Designing a nanobody against tRNA 2-thiouridine synthesizing protein E

One glutamate stands out on a helix of the target, tRNA 2-thiouridine synthesizing protein E from Paucidesulfovibrio: all three binding loops (CDRs) of the starting nanobody touch it.

Target sequence: MATVEFNGKSFEVDEDGFLQSFDGWNPDWVEYVKEQEGIAEITDDHQKVIEFLQDYYKKNGIAPMVRILSKVTGFKLKQIYELFPSGPGKGACKMAGLPKPTGCV

Starting nanobody: QVQLQESGGGLVQSGGSLRLSCAASRNISSLNSIGWYRQAPGNQRELVASIMSLGFELYVDSVKGRFTISRDIAENTVYLQMNSLNPEDTAVYYCKGRLYEPDTYYEYWGKGTQVTVSS

Folding the sequences together gives this model.
């Protein structure tokens, strides 16, 4: 178990930097991962991806497959990498606060 | 089906303040996000501010520090407090909600409210 400190908040993470539990997510986690990914600015497109990932995880207990993420959000894989340099798993799912993915991402 | 009704627009002098309201026909905590967009004549509709159900707030750079989005869950209403207004903020302001259902999503728009900032 490891801890990340950011903006006066503590986050419990696994060895790959994912939150140990989705319940540990708060908005400052978005800013932390934004800096880690080198993203200049969080946009409406980023928000669309994050909110879908969180909704899907809350309903299904796992991350969606990339095909499902793309279908619902309308973003192709290339566009997802443009938004999240580390891709749908290490980038988008991590920012959304999902634990280390067990599904396709 | 979600219905959104904006109010609070009007004419204000540069430097002034307005507070916009968006009343929703259903519990706004069930929306995955809700927010404000604006459209000035001759331009495309652009994001102003949005808030996710879990509290992440997003603002376009031109309004950061001047505008604040907030929610009143009990009243099913979302607010946009607009301070230090300038003529470039003149636009029709729209409330938008997003809701996910199994394998799809819906976006709901209000009819808009005019904000005019005089110099």
């Amino acid at each position: 178990m490891a801890t990340v400190e950011f903006n006066g908040k503590s986050f419990e993470v696994d060895e790959d930097g994912f939150l140990q539990s989705f319940d540990g997510w708060n908005p400052d986690w978005v800013e932390y991962v934004k800096e880690q990914e080198g993203i200049a600015e969080i946009t409406d497109d980023h928000q669309k991806v994050i909110e879908f990932l969180q909704d899907y995880y809350k309903k299904n207990g796992i991350a969606p497959m990339v095909r499902i993420l793309s279908k619902v959000t309308g973003f192709k894989l290339k566009q997802i990498y443009e938004l999240f340099p580390s891709g749908p798993g290490k980038g988008a799912c991590k920012m959304a606060g999902l634990p280390k993915p067990t599904g396709c991402v | 089906q979600v219905q959104l009704q904006e109010s609070g627009g009007g004419l204000v002098q540069s430097g002034g303040s307005l507070r916009l309201s968006c009343a929703a026909s259903r519990n706004i905590s069930s929306l995955n996000s809700i927010g404000w967009y604006r459209q000035a004549p001759g331009n495309q509709r652009e994001l102003v501010a949005s808030i996710m159900s879990l509290g992440f707030e997003l603002y376009v750079d031109s309004v950061k520090g001047r505008f604040t989005i907030s929610r009143d869950i009990a009243e099913n209403t979302v607010y946009l407090q607009m301070n230090s207004l300038n003529p470039e903020d003149t636009a029709v302001y729209y409330c938008k909600g997003r809701l996910y259902e199994p394998d799809t999503y819906y976006e709901y728009w209000g009819k808009g409210t005019q904000v005019t900032v005089s110099s």

Numbering runs sequentially along each chain and follows no antibody scheme. The glutamate is target E51, flanked along its helical face by D44, Q47, K48 and D55. Binder S33 hydrogen-bonds to it, R98 forms a salt bridge with it, and M52 and Y100 lie against it. Nearby, CDR2 covers a greasier patch made of target F22, W25, P27, V30 and I42.

Every structure and every effect on binding here is computed, not measured. Each variant makes its swaps on the running best, initially the starting nanobody.

Variant 1. Binding after F56Y and Y100F is predicted to be stronger. In CDR2, the new tyrosine keeps the ring's contacts with target P27, V30 and I42 and adds a hydrogen bond to E31. In CDR3, position 100 gives up its hydroxyl and its hydrogen bond to the backbone of target K48, but the ring still nestles among K48, E51, F52 and V72. Its contacts with target D55 and K59 drop away in this model. Neither swap can be credited alone, and both are carried forward.

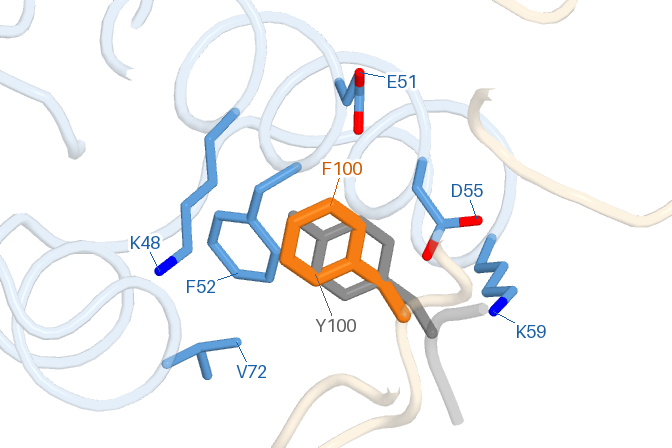
Y100F beside target K48, E51, F52, D55, K59 and V72, with the old side chain gray, the new one orange and target residues blue. The close-ups each come from a single predicted structure, whose polar contacts are dashed; the text follows the consensus of the predictions, so the two can differ.

Variant 2. Through T104K the binder is modified in CDR3, and its predicted affinity rises. Threonine and lysine alike only graze target V72, while target K48 loses a contact with binder F100 and a hydrogen bond with binder Y105. The contacts do not explain the gain. K104 joins the running best.

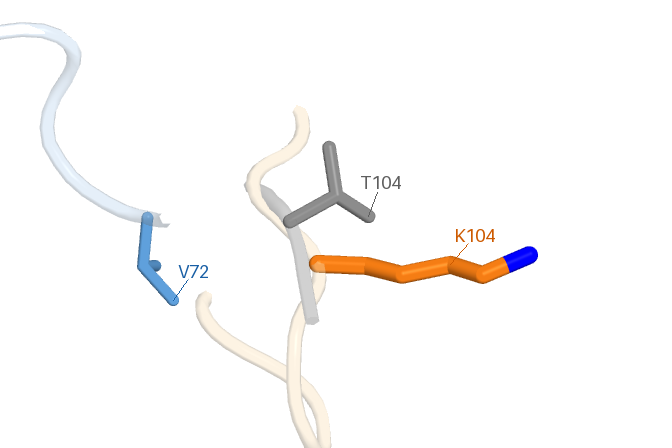
T104K near target V72.

Variant 3. As for F100K, the binder ends up binding far worse in the prediction. In the running best's model, the ring lies against target E51, F52, D55 and V72, and its backbone hydrogen-bonds to K59. Lysine merely brushes D55 and K59, and binder N32 loses its hydrogen bond to D55. Despite the acids nearby, a flexible, charged chain seems a poor substitute for a flat, nonpolar ring. F100 stays.

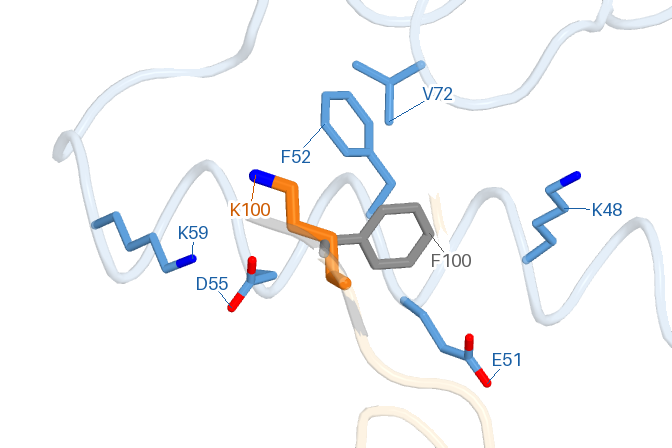
F100K with target K48, E51, F52, D55, K59 and V72.

Variant 4. Once R98K is made in CDR3, the binder is expected to grip the target more loosely than the running best does. Lysine keeps both salt bridges, to target D44 and E51, but no longer rests against K48. Charge is apparently only part of the job, with arginine's longer reach and broad guanidinium group probably supplying the rest. R98 is retained.

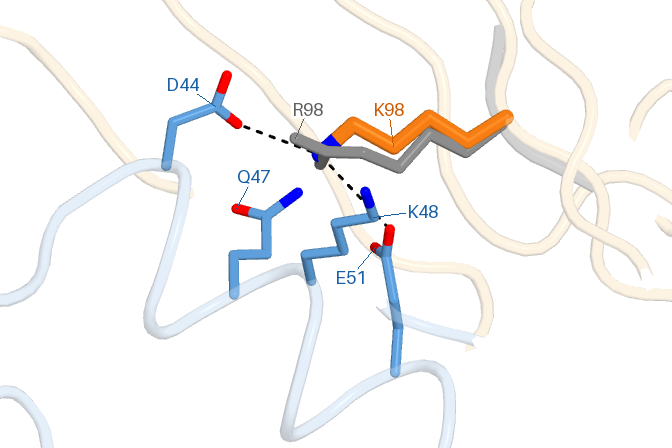
R98K with target D44, Q47, K48 and E51.

Variant 5. The F100E variant is predicted to show far weaker binding than the running best. No reliable pose emerges, so its contacts cannot be read. Plausibly, losing the ring's packing on target F52 and V72 is compounded by placing a negative charge near E51 and D55. The swap is dropped.

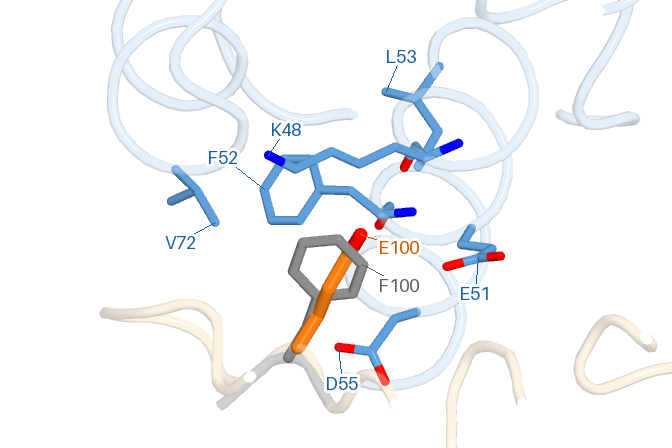
F100E laid onto the earlier design's pose, with target K48, E51, F52, D55 and V72.

Variant 6. Binding after K104P is predicted to be far weaker, and the model cannot place the binder with confidence. The lysine hardly meets target V72, so lost contact is an unlikely cause. Proline restricts the backbone and removes an amide hydrogen, which may distort CDR3. K104 remains.

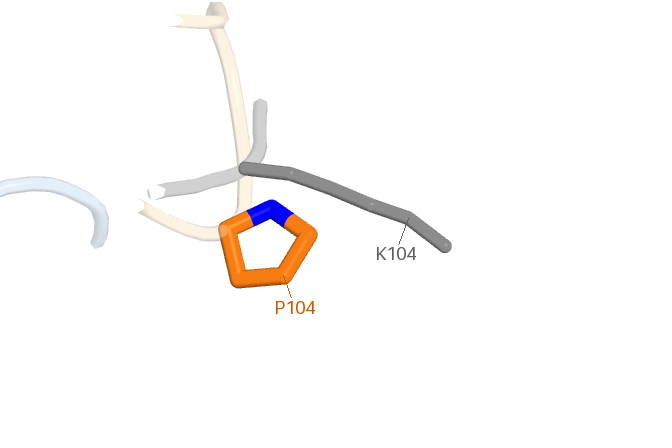
K104P laid onto the earlier design's pose, with no target residue close enough to draw.

Variant 7. With G55Y the binder is altered in CDR2, and its computed affinity falls sharply. Glycine only skims target P27, and tyrosine finds no lasting contact. Its neighbours shift: binder L54 leaves target F22 and W25, and binder M52 trades I50 for W25. Glycine may permit a turn that a bulky residue cannot make. G55 is kept.

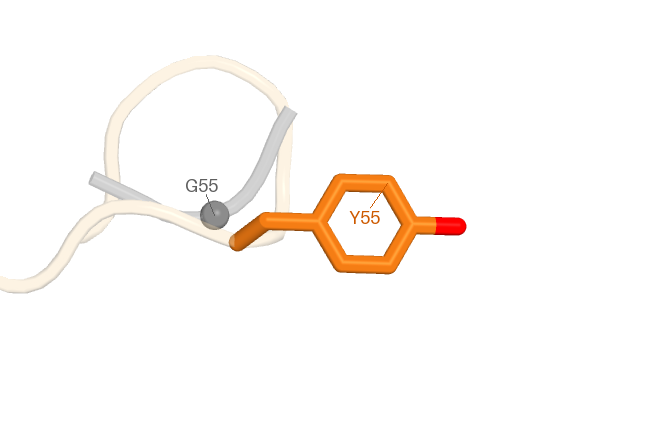
G55Y with the old binder laid onto the new pose, and no target residue close enough to draw.

Variant 8. As for M52F and Y56L together, the modelled binder ends up binding far worse. At CDR2 position 52, phenylalanine holds target Q47 and E51 but loses I50. At 56, leucine keeps target P27 and V30 and gains W25, but gives up I42 and the hydrogen bond to E31. Binder K64 and E107 also approach like charges, target K34 and D44 respectively. This variant cannot apportion the loss, and neither swap is kept.

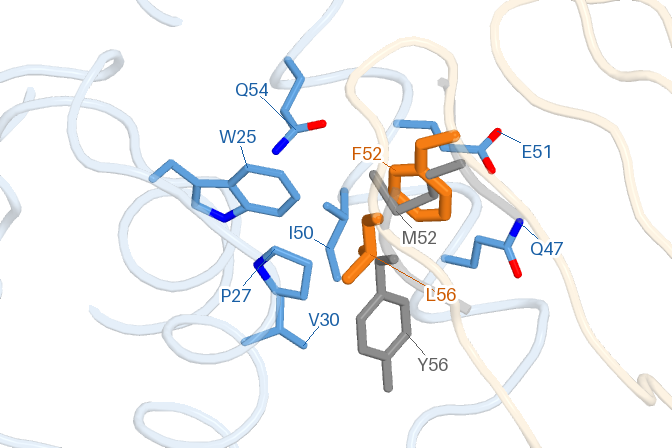
M52F and Y56L with target W25, P27, V30, Q47, I50 and E51.

Variant 9. Once N32R is made in CDR1, the binder is predicted to grip far more loosely than the running best does. Asparagine hydrogen-bonds to target D55. Arginine forms a salt bridge there and touches E51, but also brings its positive charge close to target K58. Repulsion and extra bulk probably outweigh the new ion pair. The swap is discarded.

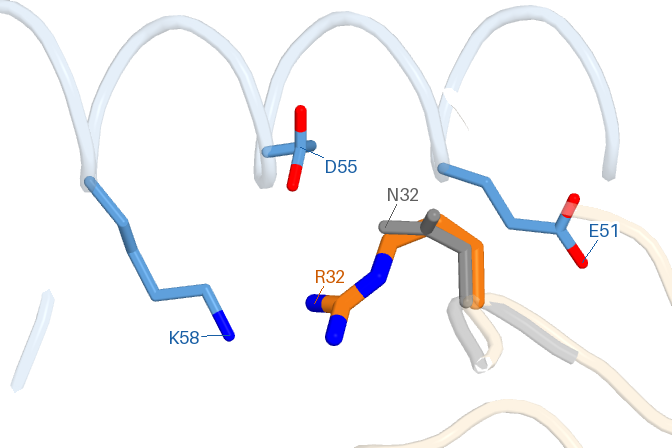
N32R with target E51, D55 and K58.

Variant 10. The N32S variant is expected to show stronger binding than the running best. Serine preserves the hydrogen bond to target D55 and now sits against E51. In CDR3, F100 regains target K48 while losing its backbone hydrogen bond to K59, and P102 settles against target Y56 and K59. A smaller polar side chain may let the binder seat more closely. S32 is carried forward.

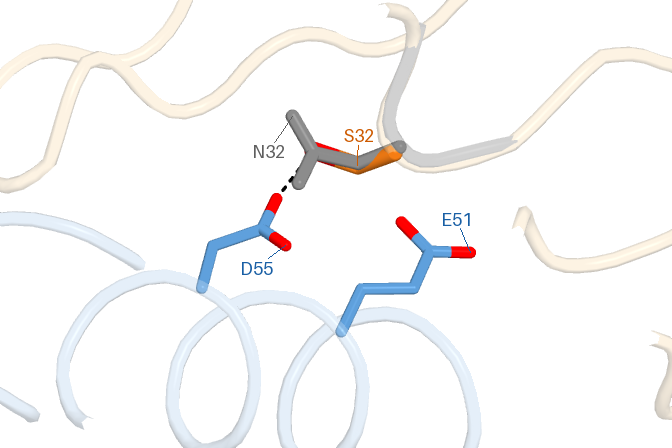
N32S with target E51 and D55.

Variant 11. Binding after P102L is predicted to be about the same. This CDR3 proline rests on target Y56 and K59, whereas leucine only just reaches K59. That packing evidently contributes little, so the running best is unchanged.

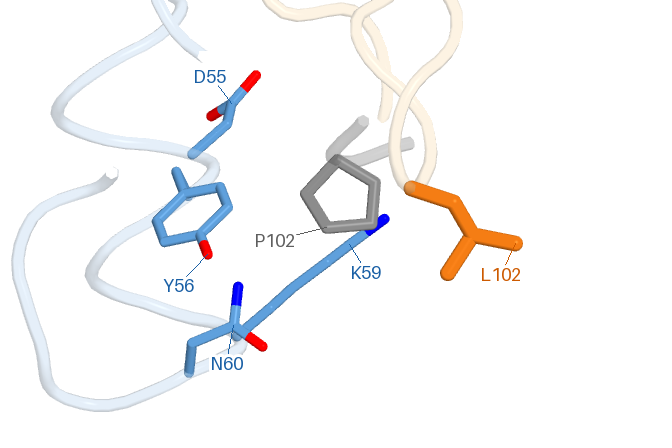
P102L with target D55, Y56, K59 and N60.

Variant 12. Through M52F alone the binder is modified, and its predicted affinity falls steeply. Phenylalanine touches the same target residues as methionine, Q47, I50 and E51, so contacts alone give no explanation. A rigid ring may fit the helix less well than a flexible chain. This swap could also account for much of the loss in variant 8. M52 stays.

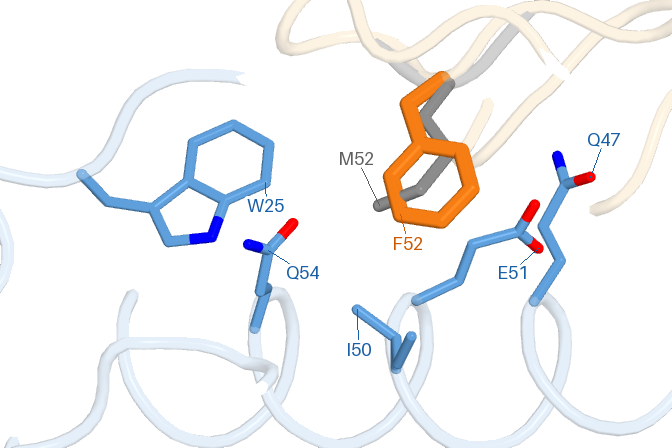
M52F with target W25, Q47, I50, E51 and Q54.

Variant 13. As for M52N, the binder ends up binding far worse by computation. The shorter, polar asparagine retains target E51 but loses Q47 and I50. Taken with phenylalanine, this suggests that the position needs nonpolar reach combined with flexibility. Methionine is again retained.

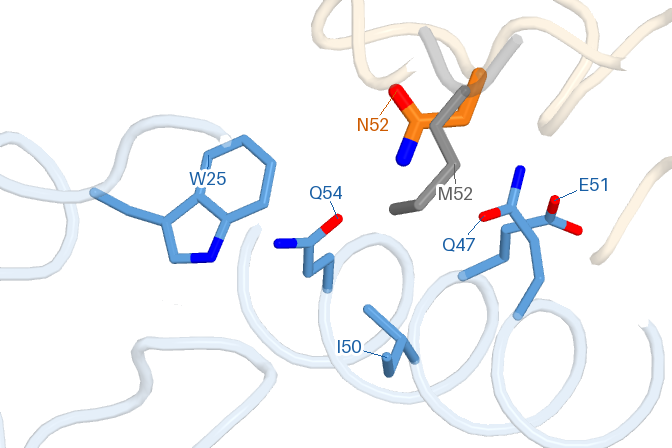
M52N with target W25, Q47, I50, E51 and Q54.

Variant 14. Once S32F is made, the binder is expected to hold the target far more loosely than the running best does. Serine's hydrogen bond to target D55 and its contact with E51 vanish, and the ring finds no stable partner. Both large residues tried here fare badly, pointing to a preference for small hydrogen-bond donors. S32 remains.

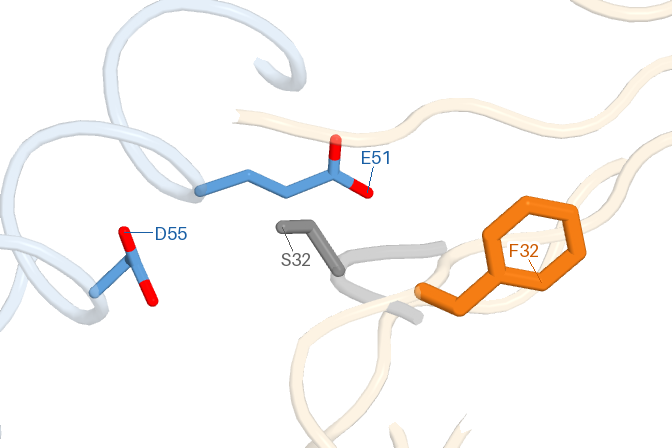
S32F with target E51 and D55.

Variant 15. The variant with L54V and R98S is predicted to show weaker binding than the running best. In CDR2, the shorter valine keeps target W25 but loses F22. In CDR3, serine offers one hydrogen bond to target E51 in place of two salt bridges and the contact with K48. Either change could be responsible, and neither is adopted.

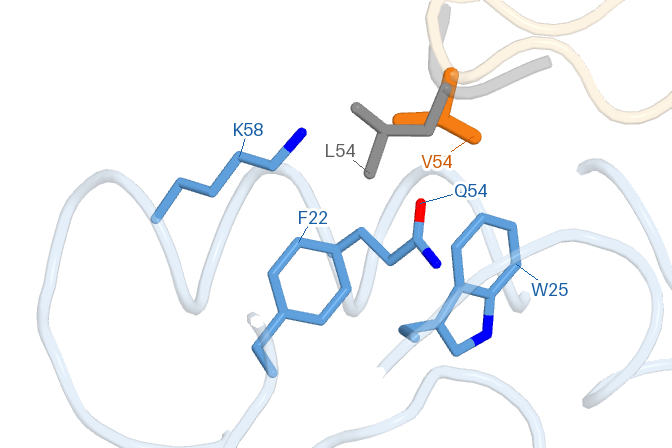
L54V with target F22, W25, Q54 and K58.

Variant 16. Binding after F100L is predicted to be far weaker. Leucine meets the same target residues as the ring, K48, E51, F52 and V72, but packing is lost elsewhere: binder S33 with target E51, Y37 with D44, and P102 with K59. Being nonpolar seems insufficient, and the ring's size and flatness probably help seat the whole binder. F100 is kept.

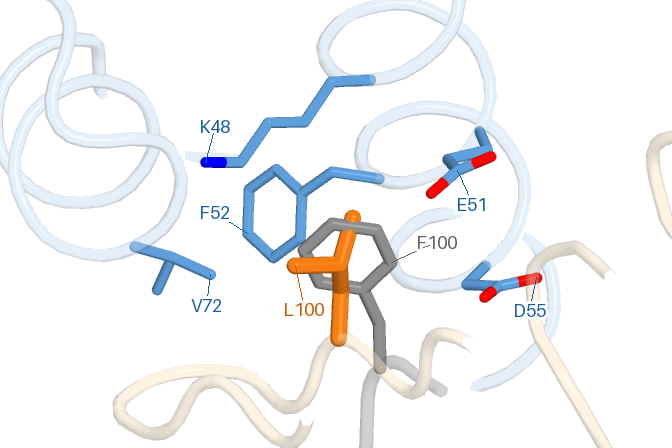
F100L with target K48, E51, F52, D55 and V72.

Variant 17. With P102T the binder is changed in CDR3, and its modelled affinity holds steady. Threonine exchanges proline's packing on target Y56 and K59 for a hydrogen bond to K59. As with leucine, the position appears tolerant, and P102 stays.

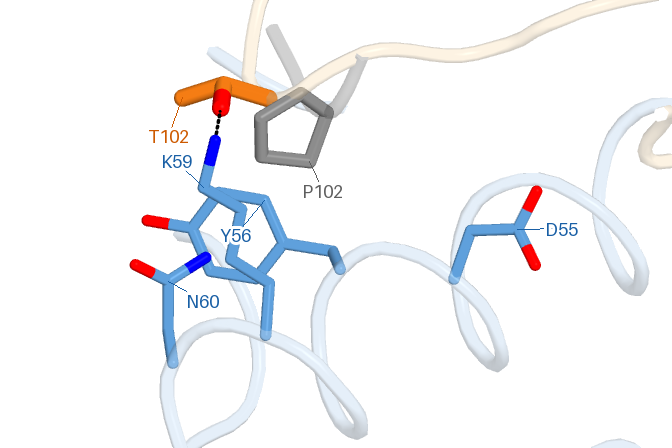
P102T with target D55, Y56, K59 and N60.

The best design overall is variant 10, carrying N32S, F56Y, Y100F and T104K. Its interface is modelled with confidence, and it is predicted to bind far better than the starting nanobody.

Final sequence: QVQLQESGGGLVQSGGSLRLSCAASRNISSLSSIGWYRQAPGNQRELVASIMSLGYELYVDSVKGRFTISRDIAENTVYLQMNSLNPEDTAVYYCKGRLFEPDKYYEYWGKGTQVTVSS

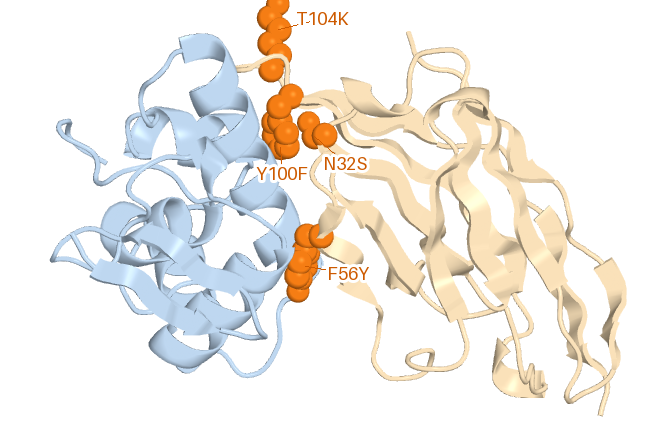
The final complex, with the target pale blue, the binder pale orange and side chains that differ from the start as orange spheres.

The predictions favor a binder that surrounds target E51 with closely fitted side chains. Binder position 100 wants an aromatic ring against target K48, F52 and V72. Position 98 favors arginine, bridging target D44 and E51, and position 32 a small polar residue bonded to target D55. Binder S33, Y37 and S50 supply hydrogen bonds to target E51, D44 and Q47, though none is varied here.

In CDR2, the predictions favor flexible methionine at 52 and glycine at 55. Leucine at 54 and tyrosine at 56 cover the target's greasy patch, with the tyrosine also reaching E31, but their support comes only from paired swaps. In CDR3, lysine is favored at 104 for unclear reasons, while 102 accepts several side chains.

The predictions argue against bulk at binder positions 32 and 55, a ring or short polar group at 52, charge or leucine at 100, and proline at 104. They also warn against choosing by charge alone, since this acidic face is interspersed with lysines and appears to reward shape as well.